Antibody Fv design against a DUF4844 protein

The target is a DUF4844 domain-containing protein from Bacteroidota. Its site pairs a threonine-rich loop with a largely helical patch of hydrophobic and acidic side chains.

Target sequence: MTKTIITILTIFTLAACEPKKIETQKNAMNKFEQFKAKEKFVIDTTTLYPGIGNPKLKPILTEKINNVADSFQTISKTQNPTDEDYQKEIEKGLASFDDIYNDLDTEDRERVCFYFEEIMDIVGLKSSEGKLNDFMY

Starting Fv: VH: QVQLQQSGAELVRPGTSVKMSCKAAGYTFTDYVIGWIKQRPGHGLEWIGDIFPKVGFINYNEKFKVKATLTADTSSVTAYMQLSSLTSEDSAIYYCTRTSKKGLDYWGQGTLVTVSA VL: DIVMTQSPSSLAMSVGQKVTLSCKSSQSLLRRFLGINQLAWYQQKPGQSPKMLVYFASDRASGVPDRFIGSGSGTDFTLTISSVQAEDLADYFCQQNYELPLTFGAGTKLELK

In silico complex, binder last:
Amino acid sequence: MTKTIITILTIFTLAACEPKKIETQKNAMNKFEQFKAKEKFVIDTTTLYPGIGNPKLKPILTEKINNVADSFQTISKTQNPTDEDYQKEIEKGLASFDDIYNDLDTEDRERVCFYFEEIMDIVGLKSSEGKLNDFMY
Amino acid sequence: QVQLQQSGAELVRPGTSVKMSCKAAGYTFTDYVIGWIKQRPGHGLEWIGDIFPKVGFINYNEKFKVKATLTADTSSVTAYMQLSSLTSEDSAIYYCTRTSKKGLDYWGQGTLVTVSA
Amino acid sequence: DIVMTQSPSSLAMSVGQKVTLSCKSSQSLLRRFLGINQLAWYQQKPGQSPKMLVYFASDRASGVPDRFIGSGSGTDFTLTISSVQAEDLADYFCQQNYELPLTFGAGTKLELK
């Protein structure tokens, strides 16, 4: 009696926690390579982004952004990529900015968030679960 | 009041060049982007490129990269577009625009260019 | 390049009727963390330069009458004129400023019967 009830509850709990699978787009690899190759933190007239606030940070910030793209690319090649796999890399990627966060102006932080959204779009990830908003604000 | 005053209509021969102007007023010229738009009947609106006068940064639509040259003179508060090697395909109305985060929020009155043998 | 597709290409309406114009983009124009769509609508009356009606998909530009209503998000956008007036005879263009090159829809010509 008690054993059967515990088994049913365990099955119920595990089924409710299953991570969401994300199907990788056919052209994702080409989009990752294009993204990594493009120059970052340059003037963008579509958003009136004035370019990098401190030019010395450009190589460091570009490396951090491209590392996130590499991690997403790696996950996208696995057999069963999930939303949770990508969310962990967003958290890790944003945390990599902690040591320079106070050196970024508002426009540079916004630009970082735009790049994360571009990377998310390559794999079809719709939401950062609020992580980009927390980084910006 | 923001205003973009463009130079007058141009009647020119094929193979020549034309330079038109866009004089800005009523705002800080160096703080906004000036864009250029081509309009021909049956071809809609085409973005040629833009210039950020503060830093002299220029973008071109690849389609117009050889055709158009954008400049700005902050002392005269004026943006310029030169069109080279003119053909009948270049006969159009050309607008200058001010770009803000909202989009192309102010437009000049247009400069009509007619390329005629 | 982001392709902007407008429909219909032309439309004839009577004064007082409701008009709905469609604009679709080949990719999303939504900046999700900002909550804005980088899409604008322009009106061009005969013999005039274009004028901005709507920006961020749904915000009316200064001085634009209440009858002009922008809506939609992502890839699907609508401009509604709730009660068409005689002075609304014009071409209407949507335009994305999400990425370069900036691109426009082919336009919708509004004619009055």

Numbering is sequential along each chain. The target loop spans I43 to P50, and the patch lies within E110 to Y137. Every structure and outcome here is computed, and none has been checked by experiment.

The first mutant combines heavy-chain G56->D with light-chain R31->Q and Q38->I. G56 has no stable target contact, R31 rests against target F114, and Q38 hydrogen-bonds to the target T46 backbone. Predicted binding holds about steady, and the starting Fv remains the working design. Q31 still meets F114, while I38 loses the hydrogen bond. New heavy-chain contacts with target L48 and P50 may offset that loss.

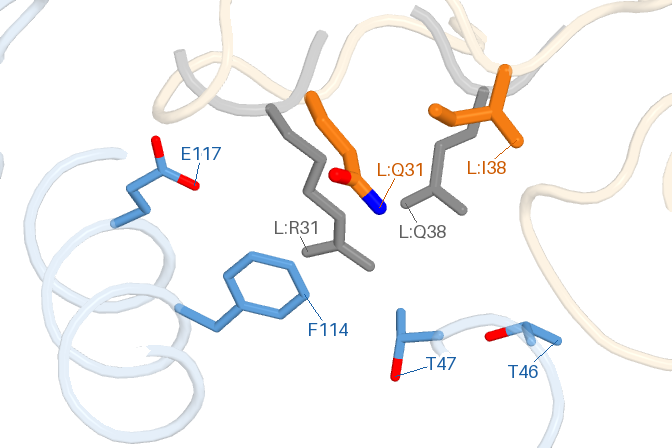
Light-chain R31->Q and Q38->I near target T46 and F114, with old side chains gray, new ones orange and target residues blue. These views use one predicted model apiece and draw its polar contacts as dashes; a bond that most other predictions lack is treated as absent in the text.

Next come heavy-chain D50->Y and light-chain R32->G and Y98->G. D50 hydrogen-bonds to target T45, and Y98 grazes target T46 and D121. R32 forms a salt bridge with target D121 and hydrogen bonds with E117 and K126. The set makes for a worse predicted binder. It cannot be placed reliably, and the three effects cannot be separated.

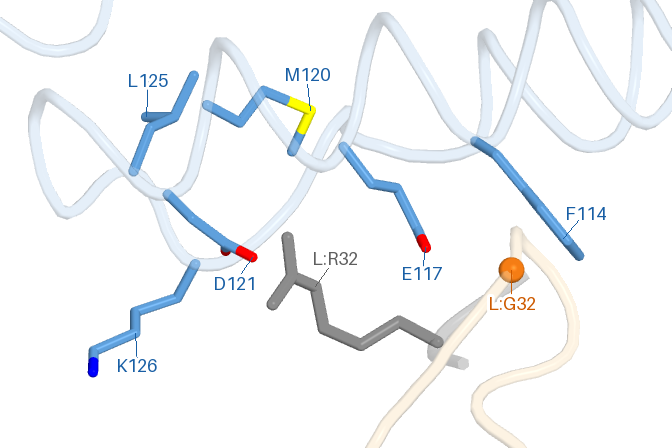
Light-chain R32->G, overlaid on the earlier pose, near target E117, D121 and K126.

Light-chain R32->I alone changes the residue that pairs with target D121. The prediction is a regression from the working design. No dependable pose emerges, but isoleucine can supply neither the salt bridge nor a side-chain hydrogen bond to the target K126 backbone, which probably explains the drop.

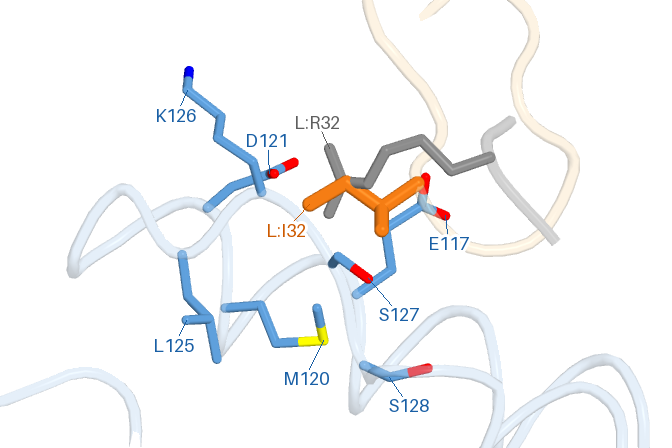
Light-chain R32->I beside target E117, D121 and K126.

Heavy-chain F57->E and T99->V accompany light-chain R32->Y. F57 lies against target I43, T99 skims target T45 and L48, and R32 holds target D121. Predicted binding is lower, and the geometry is uncertain. Losing arginine's charge is again a plausible cause, though the heavy-chain replacements may contribute.

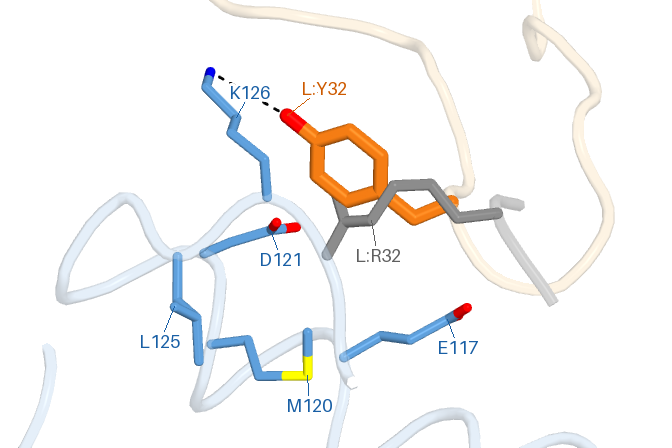
Light-chain R32->Y beside target E117, D121 and K126.

Heavy-chain S100->E changes a CDR-H3 serine that only brushes target L48. It makes for a worse binder in the prediction. The new contacts are unresolved, but a longer, charged side chain may sit poorly beside leucine.

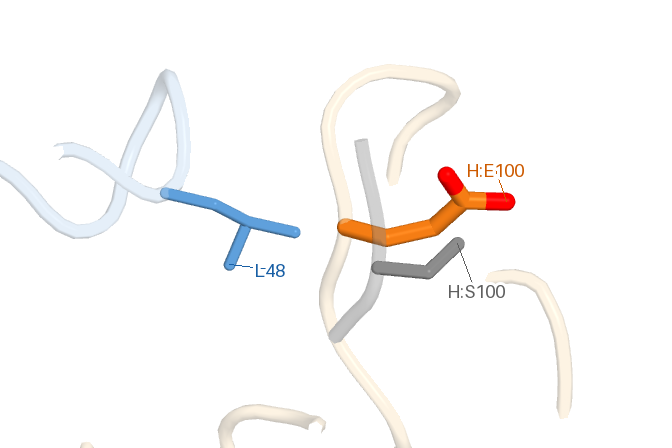
Heavy-chain S100->E beside target L48.

Light-chain F33->I replaces a ring lying against target E110, C113, F114 and E117. The computed result improves on the working design, and I33 is carried forward. It gives up E110, keeps the other contacts and the backbone hydrogen bond to E117, and reaches target L132, N133 and M136. The branched side chain seems to fit between these helical residues better than a flat ring.

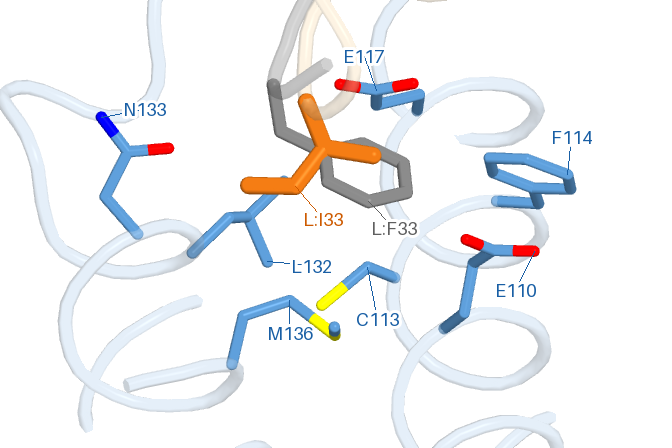
Light-chain F33->I among target C113, F114, E117, L132, N133 and M136.

Heavy-chain V33->I is paired with light-chain Y98->L. V33 sits against target T45 and L48, while Y98 is at the fringe of the interface. Predicted binding is much lower, with no trustworthy pose. The extra carbon may crowd the target loop, or the tyrosine may matter more than its contacts suggest.

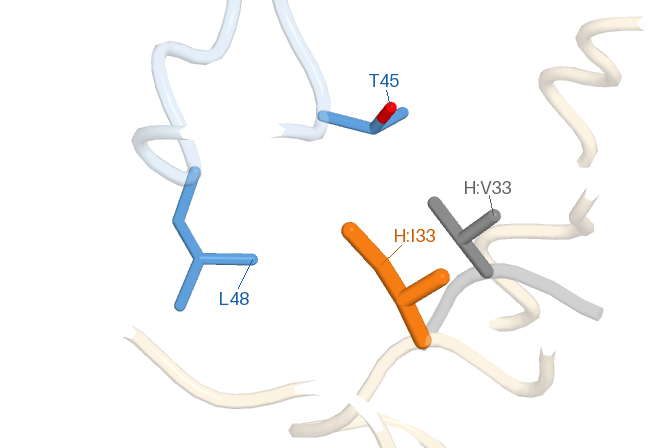
Heavy-chain V33->I beside target T45 and L48.

Heavy-chain F52->W and K101->R come together. F52 just reaches target I43, and K101 lies along target T47 and L48. The pair makes for a better predicted binder, and both are kept. W52 spreads over target I43, T45, L48, Y49 and P50. R101 hydrogen-bonds to the target T47 backbone and forms a salt bridge with E110, linking both parts of the site. Either the broader ring or the new polar bonds could drive the gain, which comes despite light-chain Q38 losing its hydrogen bond.

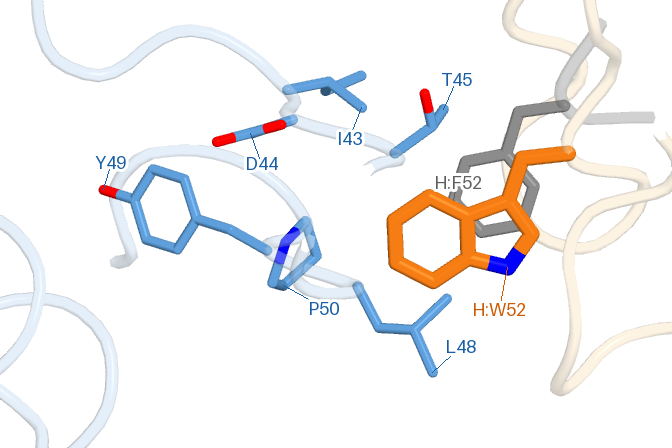
Heavy-chain F52->W beside target I43, T45, L48, Y49 and P50.

Light-chain I33->S changes the residue nestled among target C113, F114, L132, M136 and Y137. The prediction is a large regression from the working design. Placement is uncertain, but serine is probably too small and polar to fill this mostly hydrophobic space.

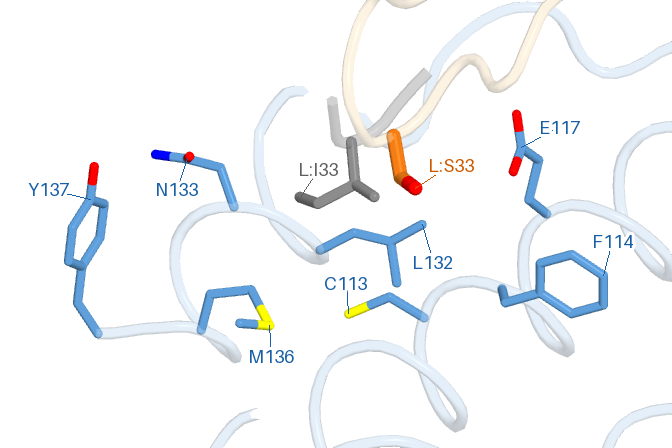
Light-chain I33->S among target C113, F114, L132, M136 and Y137.

Light-chain R31->Y replaces the arginine resting on target F114. Predicted binding is far lower, and the complex has no reliable arrangement. Glutamine kept this contact in the first mutant, so the position may accept a slender, flexible side chain more readily than a rigid ring.

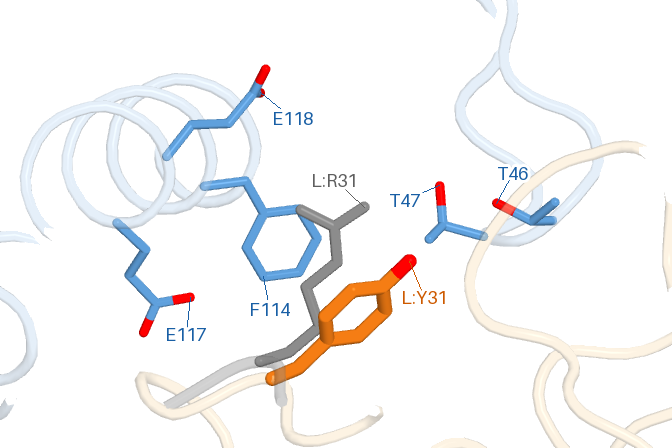
Light-chain R31->Y near target T46, F114 and E117.

Heavy-chain I34->V, G56->D and F57->S are made together. Only F57 has a stable target contact, with I43. The set makes for a better modelled binder and enters the working design. S57 still meets I43, while V34 and D56 make no lasting contact. Heavy-chain V55 gains target P50, and light-chain Q38 regains its bond to target T46. Hydrogen bonds from heavy-chain N59 to target T45 and from light-chain R32 to target E117 disappear. A small resettling of CDR-H2 may help, but no single replacement can be credited.

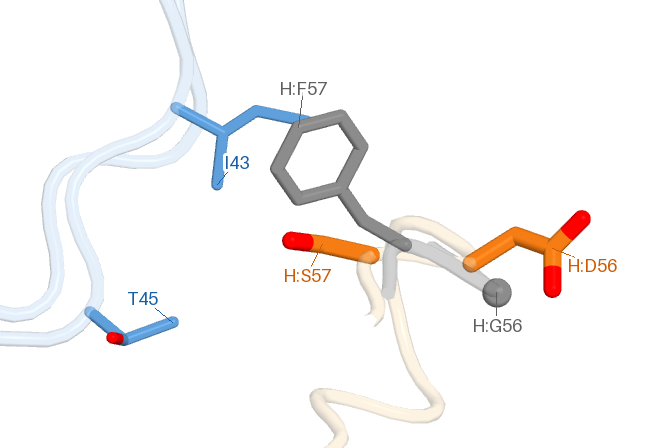
Heavy-chain F57->S and G56->D near target I43 and T45.

Heavy-chain S57->L and N59->F come with light-chain R31->P. S57 touches target I43, N59 grazes target T45, and R31 meets target F114. The computed result is a large regression, without a credible pose. Proline could distort CDR-L1, or the bulkier heavy-chain residues could crowd the target loop.

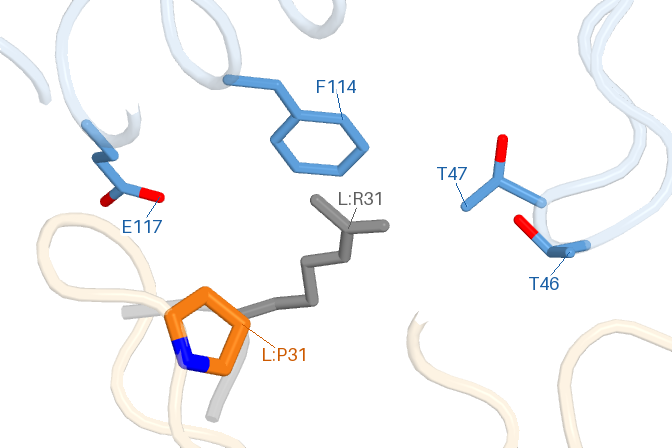
Light-chain R31->P, overlaid on the earlier pose, near target T46, F114 and E117.

Heavy-chain D50->A is combined with light-chain R31->Y. D50 hydrogen-bonds to target T45, and R31 leans on target F114. Predicted binding is much lower, and the contacts cannot be read. R31->Y already causes a large drop alone, so the cost of removing the aspartate is unknown.

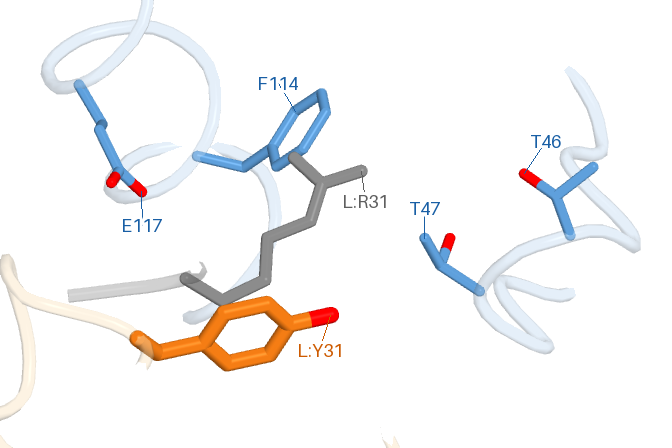
Light-chain R31->Y near target T47, F114 and E117.

Light-chain N37->D, N97->G and E99->S form the next mutant. N37 has no stable target contact, N97 hydrogen-bonds to the target T46 backbone, and E99 brushes T46. The set makes for a better predicted binder and is kept. G97 and S99 only skim T46, D37 gains no partner, and heavy-chain R101 loses a contact with target L48. The contacts do not explain this gain.

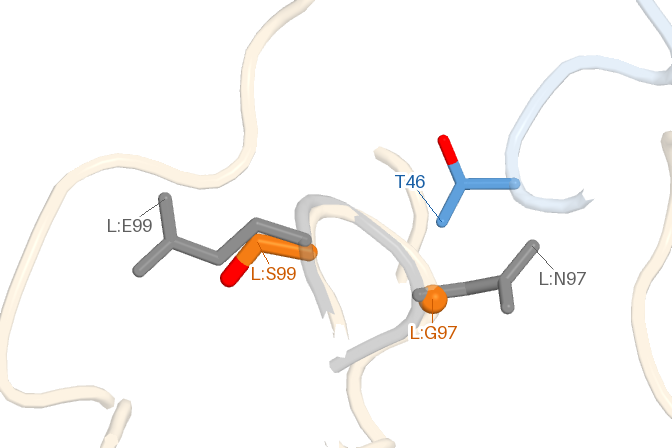
Light-chain N97->G and E99->S beside target T46.

Light-chain Y98->N replaces a tyrosine in marginal contact with target T46. The prediction is a large regression from the working design, with no settled pose. So faint a contact cannot account for it; the ring may instead support CDR-L3 or the pairing of the chains.

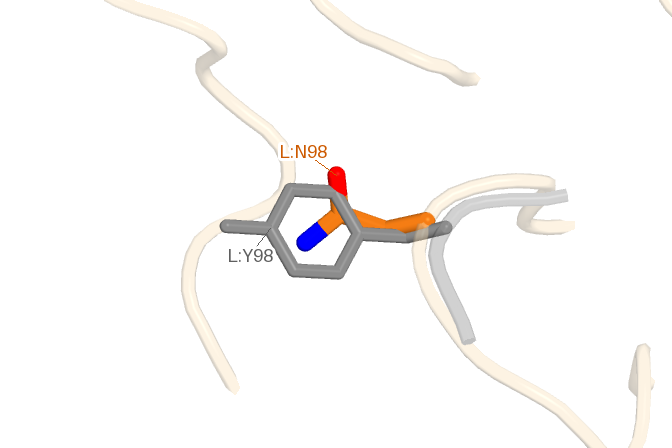
Light-chain Y98->N, with no target residue near enough to draw.

The best design carries heavy-chain I34->V, F52->W, G56->D, F57->S and K101->R, with light-chain F33->I, N37->D, N97->G and E99->S. It is predicted to bind far better than the start, with moderate confidence in the modelled interface.

Final Fv: VH: QVQLQQSGAELVRPGTSVKMSCKAAGYTFTDYVVGWIKQRPGHGLEWIGDIWPKVDSINYNEKFKVKATLTADTSSVTAYMQLSSLTSEDSAIYYCTRTSRKGLDYWGQGTLVTVSA VL: DIVMTQSPSSLAMSVGQKVTLSCKSSQSLLRRILGIDQLAWYQQKPGQSPKMLVYFASDRASGVPDRFIGSGSGTDFTLTISSVQAEDLADYFCQQGYSLPLTFGAGTKLELK

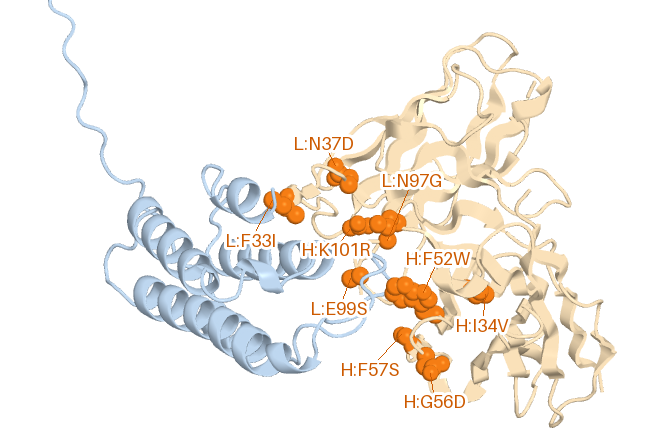
The final complex, with the target pale blue, the binder pale orange and side chains that differ from the start as orange spheres.

At the target's helical patch, the predictions favor a branched hydrophobic residue at light-chain 33 and arginine at light-chain 32 facing target D121, with light-chain R31 and L34 against target F114. At the target loop, they favor the broad ring of heavy-chain W52 together with heavy-chain R101, which also reaches target E110. Heavy-chain V33, V55 and S57 and light-chain L100 cover the loop, while heavy-chain D50 and light-chain Q38 supply hydrogen bonds, although none is tested alone.

The predictions argue against removing the charge at light-chain 32, a small polar residue at light-chain 33, tyrosine at light-chain 31 and glutamate at heavy-chain 100. They also favor keeping light-chain Y98, however little it touches the target.